The target was a pentapeptide repeat-containing protein from Cyanophyceae.

Target sequence: MSRYIPMPIDELVSRYAQGERIFAGVKITVYDSILDGVDLSGVNLCGSKLEGNWSGVNLSNSWLNGANLQATFINADLTGSSLRGAELAEAEFMGANLQTASLRGAGLGQTLMTDANLSYADLRGAFMEEVGLERADLTRANLEGAIGVEIDYWRNQGCIM

Starting binder sequence: MSDEDFPGMSKDKAKIYKIYFEGIDSGISAESQIKVYKLLLSGITDPDEFAKKVNEVIKKDRQ

Backbone model:
Amino acid sequence: MSRYIPMPIDELVSRYAQGERIFAGVKITVYDSILDGVDLSGVNLCGSKLEGNWSGVNLSNSWLNGANLQATFINADLTGSSLRGAELAEAEFMGANLQTASLRGAGLGQTLMTDANLSYADLRGAFMEEVGLERADLTRANLEGAIGVEIDYWRNQGCIM
Amino acid sequence: MSDEDFPGMSKDKAKIYKIYFEGIDSGISAESQIKVYKLLLSGITDPDEFAKKVNEVIKKDRQ
């Protein structure tokens, strides 16, 4: 059983609007709220568990190291974020912007990243078995030691490398 | 191995992630890196136990 502190999404948004930025170790399930365009940039959710639908949320420049992100982040903005050691397995990141993000050592098994922007991302040591990269932009991404990604296959599927 | 800050995490959890990154960045084989990742997923909470197991993987890889 996880040891997360439950936090409603409305509480996160309200406290963020009041200037708080550190929410490490929380569990937040987005139930009926729509987060498209909601600004949570620079937030610290290290070690937190994000569940449900976070599509369109602005998590740019956020701290998500060790977070469990096995959720939906379609078209989310994660530009410049730190996701080191985060768990994204089986998550949906279609169209997400992860430009310049650090995904070092992250678990990306079976993550759907169709149309995602991963340009200049740090993917060193990421576990990418069965990741879906159709039309993803990996320009200048650092794939040193990334595991389970088949570079030639994805180049042939329109992945920019 | 970086001075990267894990604000808000317990000291033990932050140590586990630091050991994890040192392990996967240690030049070991892909097979051994997967073993280190699986150790992280196993949920070990004691950093000394985690370090011992990661070091065993590294040592075996270098044999």

All structures and binding effects described here were computed, and none was measured experimentally.

## Design 1: P7K, Y17V, Q33K

There was reason to expect that P7K, Y17V and Q33K together made binding much weaker. In the starting binder, the backbone of loop residue P7 hydrogen-bonded to target N44, Y17 in helix 1 lay against target G66 and G85, and Q33 in helix 2 against target F127 and I147. The variant could not be placed reliably, and no single substitution could be blamed. The starting binder remained the working design.

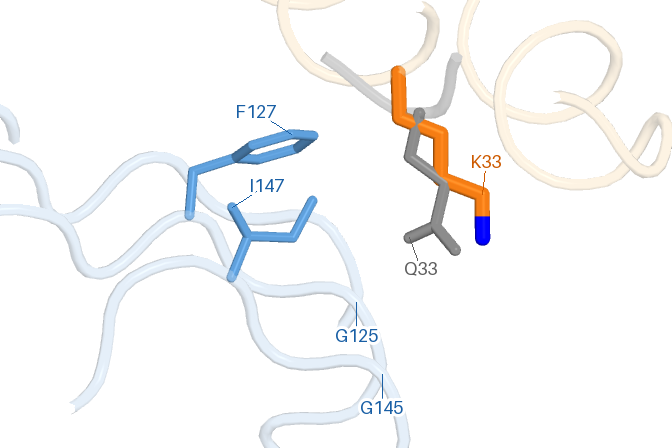
Q33K near target F127 and I147, with the old side chain gray, the new one orange and target residues blue. The close-ups each come from a single predicted structure, whose polar contacts are dashed; the text goes by what most predictions agree on, which may be fewer bonds.

## Design 2: Y37N

Y37N, in helix 2, was a large predicted loss for binding. The tyrosine had hydrogen-bonded to target E87 while covering G107 and F127. No dependable binding mode emerged with asparagine, which was probably too short to do both.

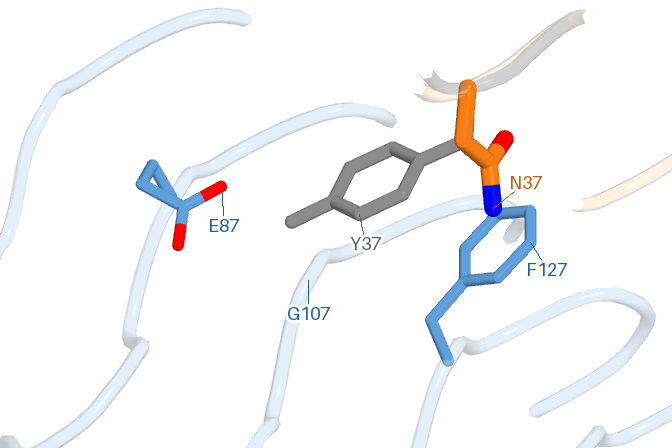
Y37N, overlaid on the earlier pose, with target E87, G107 and F127.

## Design 3: P7K

The model suggested that P7K alone left affinity about where it was. Lysine preserved the backbone hydrogen bond to target N44 and added packing against I22, while binder F6 lost contact with target N65. These changes may have offset each other, and the substitution was not adopted here.

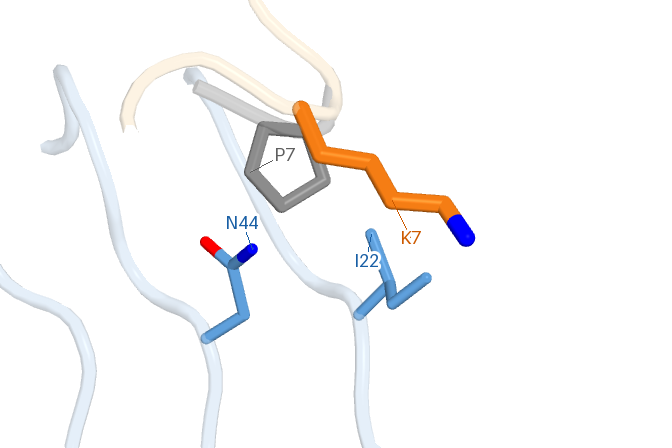
P7K with target I22 and N44.

## Design 4: F6L, F21D, D25E

F6L, F21D and D25E were jointly expected to make binding much weaker. Loop residue F6 had rested on target N65. In helix 1, F21 had covered target R84, G85 and R104, and D25 had formed a salt bridge with R104. The variant's position was uncertain. Aspartate may have been a poor replacement for a ring lying against arginines, but its effect was not isolated.

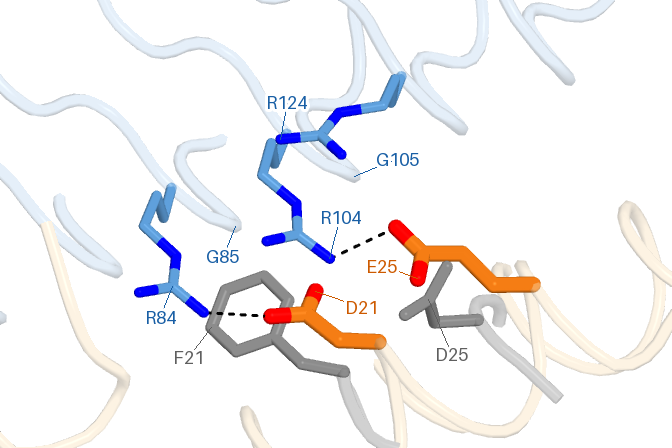
F21D and D25E with target R84, G85 and R104.

## Design 5: Y37R

Y37R was predicted to be roughly binding-neutral. Arginine retained the packing on target G107 and F127, replaced the hydrogen bond to E87 with a salt bridge, and hydrogen-bonded to the backbone of target A86 and G105. Its length and flat, hydrogen-donating tip apparently let it stand in for tyrosine, but the extra bonds brought no clear advantage. Y37 was kept.

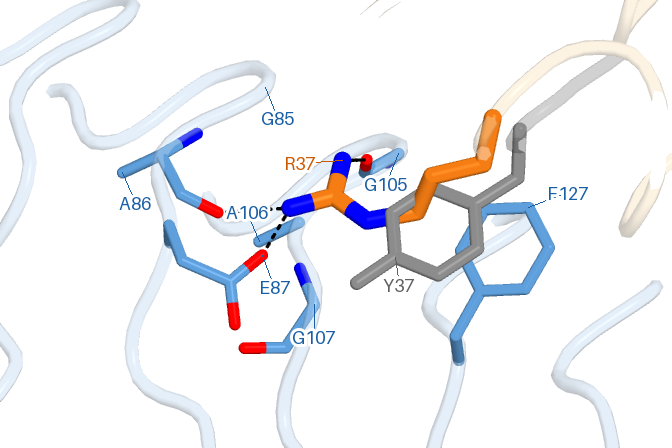
Y37R with target A86, E87, G105, G107 and F127.

## Design 6: Y20R

It seemed from the model that Y20R, in helix 1, left affinity far lower. Y20 had hydrogen-bonded to the backbone of target G105, and the variant found no reliable placement. Arginine can also donate hydrogen bonds, but its flexibility and positive charge may have been unsuitable near target R84 and R104.

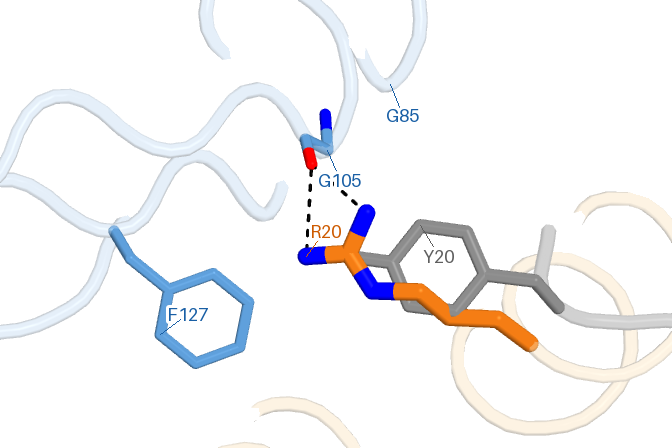
Y20R with target G85, G105 and F127.

## Design 7: K13M

There was reason to expect that K13M, in helix 1, made binding stronger. Lysine had only grazed target G47, and methionine made no persistent target contact, so the contacts did not explain the gain. This variant became the working design.

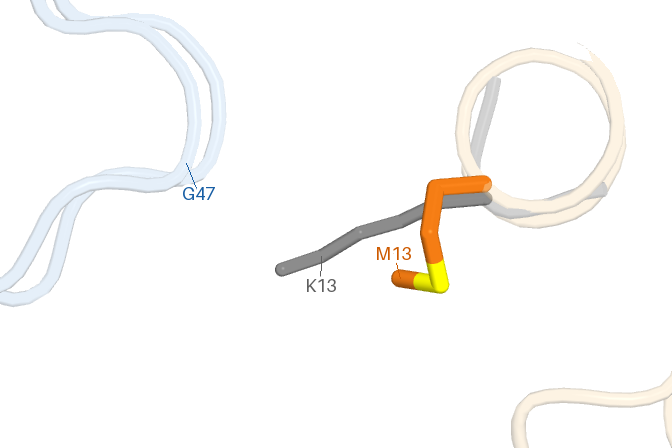
K13M near target G47.

## Design 8: I24Y

I24Y, in helix 1, was a large computed loss for binding. Isoleucine had made only marginal contact with target G105, G125 and F127. With tyrosine there was no well-defined complex, possibly because the larger ring was not accommodated among the binder residues then surrounding it.

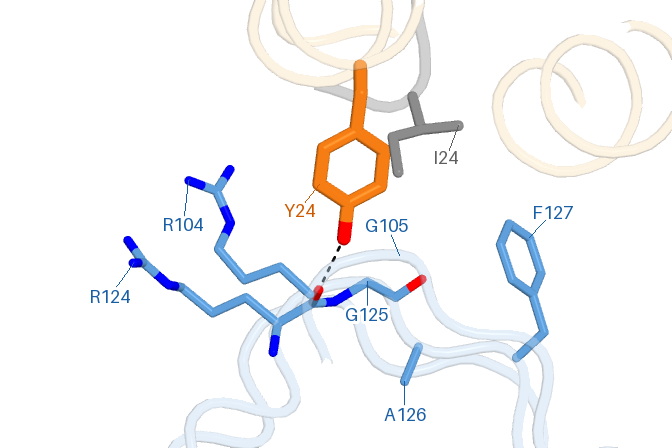
I24Y with target G105, G125 and F127.

## Design 9: D5S, I24V, L41Q

D5S, I24V and L41Q together appeared to leave predicted affinity far lower. Loop residue D5 had formed a salt bridge with target R84 and a backbone hydrogen bond to N65. Binder I24 was peripheral, as was L41 in helix 2, near target E87. Serine could not supply the salt bridge, a plausible cost, but the uncertain pose and combined changes left the cause open.

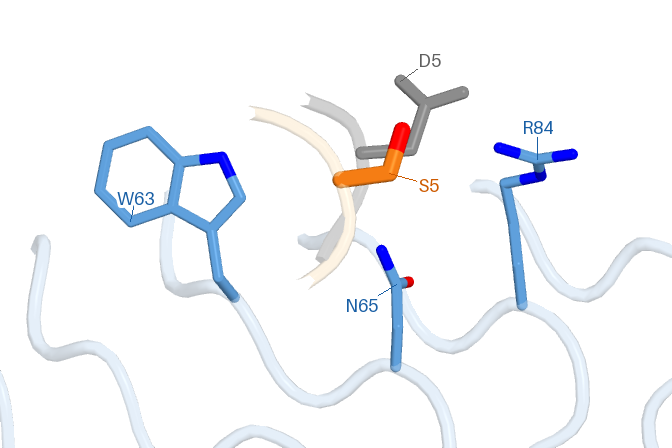
D5S with target W63, N65 and R84.

## Design 10: G8P, I24Y, Q33Y

G8P, I24Y and Q33Y were expected to make binding much weaker. Loop residue G8 had lightly touched target I22, A24 and N44, and binder Q33 had rested on target F127 and I147. No trustworthy pose resulted. Proline may have constrained the loop, although I24Y alone had already produced a large predicted loss.

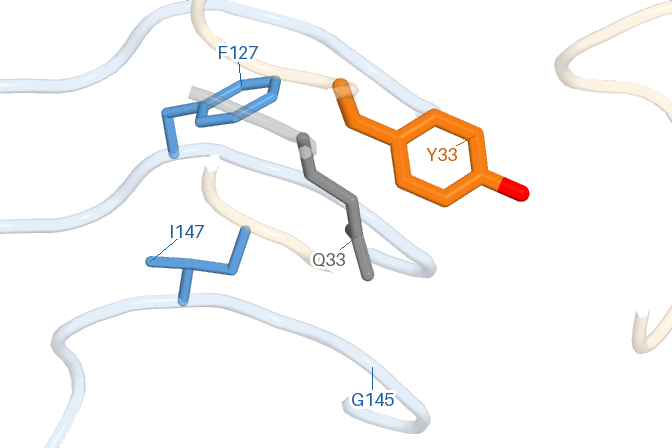
Q33Y, overlaid on the earlier pose, with target F127, G145 and I147.

## Design 11: Y20E, I34Y, Y37M

The combination of Y20E, I34Y and Y37M was a large modeled loss for binding. It removed the tyrosines that hydrogen-bonded to target G105 and E87 and enlarged I34, which had packed against target F127 and I147 from helix 2. The variant could not be positioned with confidence, and the individual contributions were unresolved.

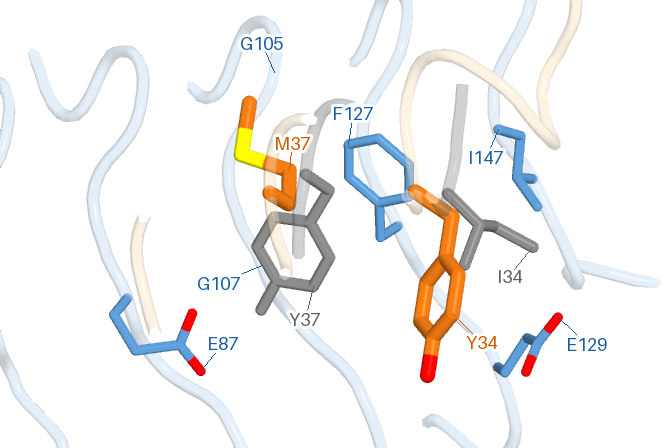
I34Y and Y37M, overlaid on the earlier pose, with target E87, F127 and I147.

## Design 12: P7K

P7K, now alongside K13M, seemed to leave predicted affinity higher. As before, lysine packed on target I22 and kept the backbone bond to N44, while binder F6 lost contact with target N65. Its hydrocarbon stem suited the nonpolar I22, but the contacts did not reveal why the outcome differed from design 3. P7K joined the working design.

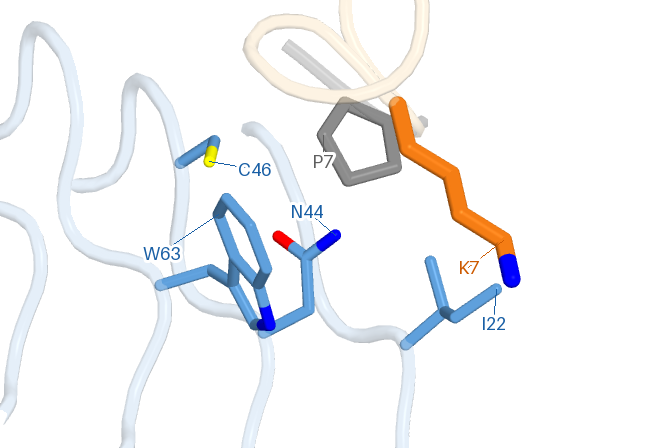
P7K with target I22, N44, C46 and W63.

## Design 13: G23A, I24Y, Q33W

There was reason to expect that G23A, I24Y and Q33W together made binding stronger. Y24 went beyond isoleucine's marginal contacts, packing on target R124 and G125 and hydrogen-bonding to the E144 backbone. W33 kept glutamine's contacts with target F127 and I147, and added packing on G125 and a hydrogen bond to its backbone. Position 23, in helix 1, had no lasting target contact before or after, although alanine generally stabilizes helices relative to glycine.

Three binder contacts were lost: F21 with target G85, A30 with I147, and I34 with F127. The new rings plausibly compensated by covering exposed backbone around target G125. Since I24Y had been unfavorable earlier, its value appeared to depend on the accompanying sequence. No substitution could be credited alone, and all three entered the working design.

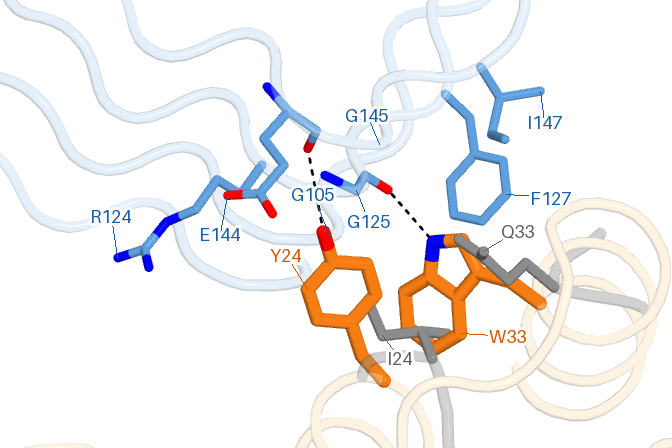
I24Y and Q33W with target R124, G125, F127, E144 and I147.

## Design 14: Y37Q

Y37Q was a large predicted loss for binding and yielded no dependable pose. Glutamine, like asparagine, can form hydrogen bonds, but probably lacked the reach and surface with which tyrosine or arginine engaged target E87, G107 and F127 together.

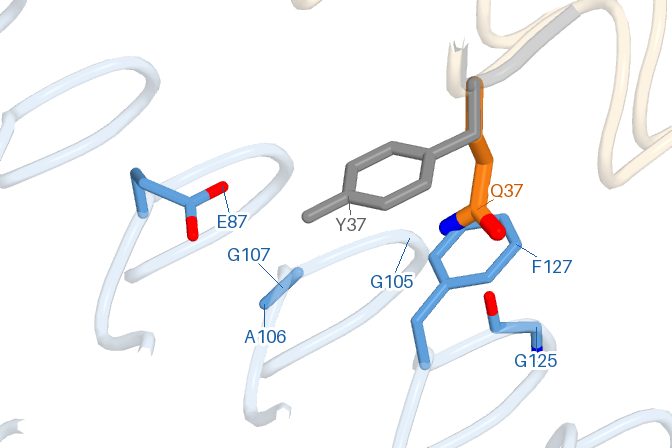
Y37Q, overlaid on the earlier pose, with target E87, G107 and F127.

## Design 15: F21Y, Y37P, L41E

The model suggested that F21Y, Y37P and L41E left affinity far lower, with the binder's placement unresolved. Proline removed the tyrosine contacts and could have distorted helix 2, while glutamate introduced a like charge near target E87. Whether position 21 tolerated a hydroxyl beside target R84 and R104 could not be judged separately.

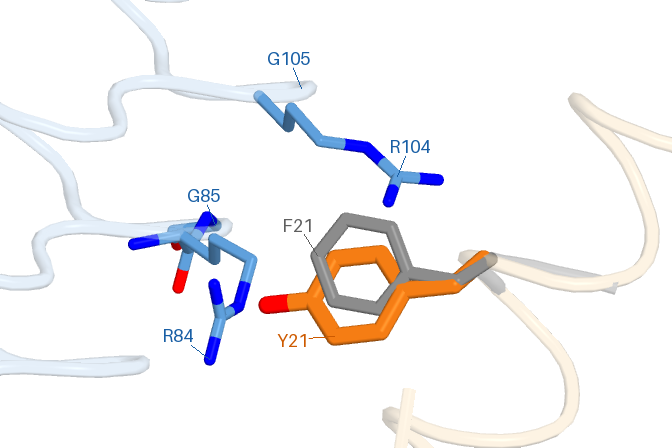
F21Y, overlaid on the earlier pose, with target R84 and R104.

## Design 16: E4N

E4N was expected to make binding neither appreciably stronger nor weaker. Neither side chain at this loop position held a steady target contact, consistent with the charge mattering little. E4 was retained.

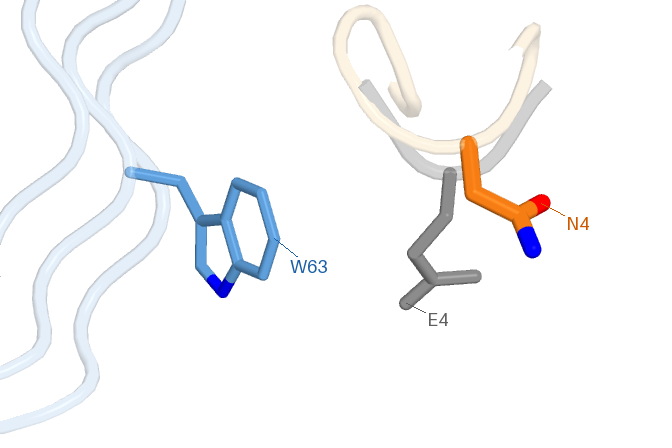
E4N near target W63.

## Design 17: Y24D

Y24D was a large computed loss for binding. Aspartate formed a salt bridge with target R104 but gave up the packing on R124 and G125 and the hydrogen bond to the E144 backbone. In this sequence, an exposed charge pair apparently could not replace the ring and its hydroxyl.

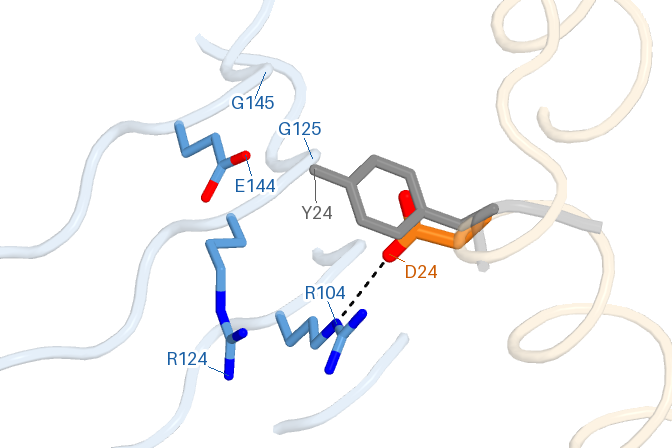
Y24D with target R104, R124, G125 and E144.

## Design 18: Y17F, Y37H, L41T

Y17F, Y37H and L41T together seemed to leave predicted affinity lower. F17 still covered target G66 and G85, T41 remained marginal to E87, and binder F6 regained contact with target N65. H37 packed on target F127 but no longer engaged E87 or G107. The shorter ring was therefore the likeliest cause, though it was not tested alone. The working design was unchanged.

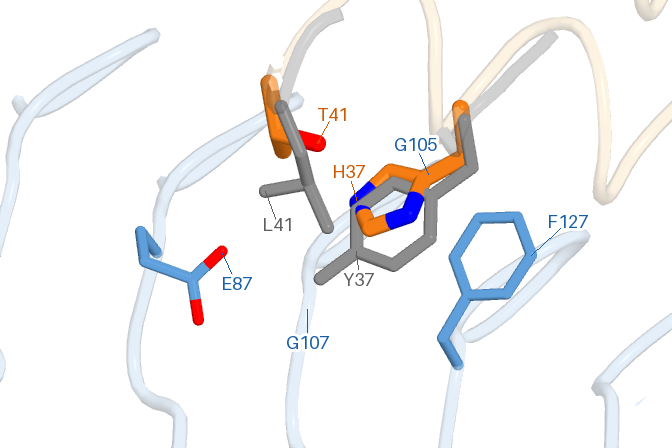
Y37H and L41T with target E87, G107 and F127.

## Final design and target preferences

Design 13 was the best overall, carrying P7K, K13M, G23A, I24Y and Q33W. It had a confidently modeled interface and was predicted to bind far better than the starting binder.

Final binder sequence: MSDEDFKGMSKDMAKIYKIYFEAYDSGISAESWIKVYKLLLSGITDPDEFAKKVNEVIKKDRQ

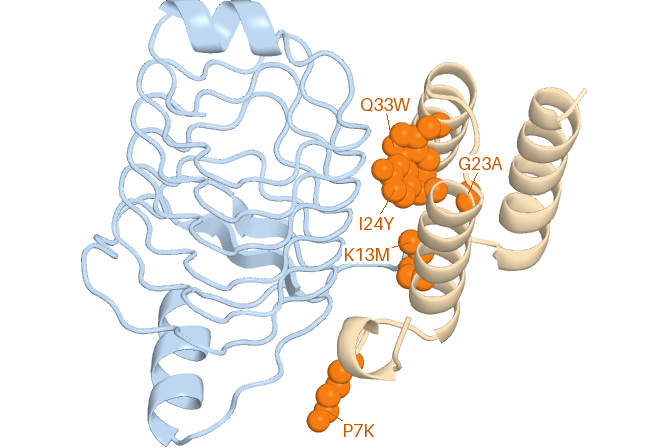
The final complex, with the target pale blue, the binder pale orange and the side chains that differ from the start as orange spheres.

The predictions favored broad side chains laid across the target's glycine-rich loops, often with a hydrogen bond to exposed backbone. In helix 1, these were binder Y17 on target G66 and G85, Y20 on G105, F21 on R84 and R104, and Y24 on R124 and G125. In helix 2, W33 and I34 covered the nonpolar patch around target I147, with W33 also reaching G125 and F127. Y24 was favored only in the sequence that included A23 and W33. Position 37 called for a long hydrogen-bond donor, tyrosine or arginine, spanning target E87, G107 and F127.

Around this core, acidic binder residues D5 and D25 paired with target R84 and R104, and binder M1, K7 and M9 packed on target R84, I22 and C46, respectively. Methionine was preferred to lysine at position 13 without an evident interface role.

The predictions argued against short amides at position 37, arginine at 20, aspartate at 24, and introducing Y24 on its own. An added salt bridge gave no predicted gain at either 24 or 37, suggesting that charge pairing was best used alongside close packing.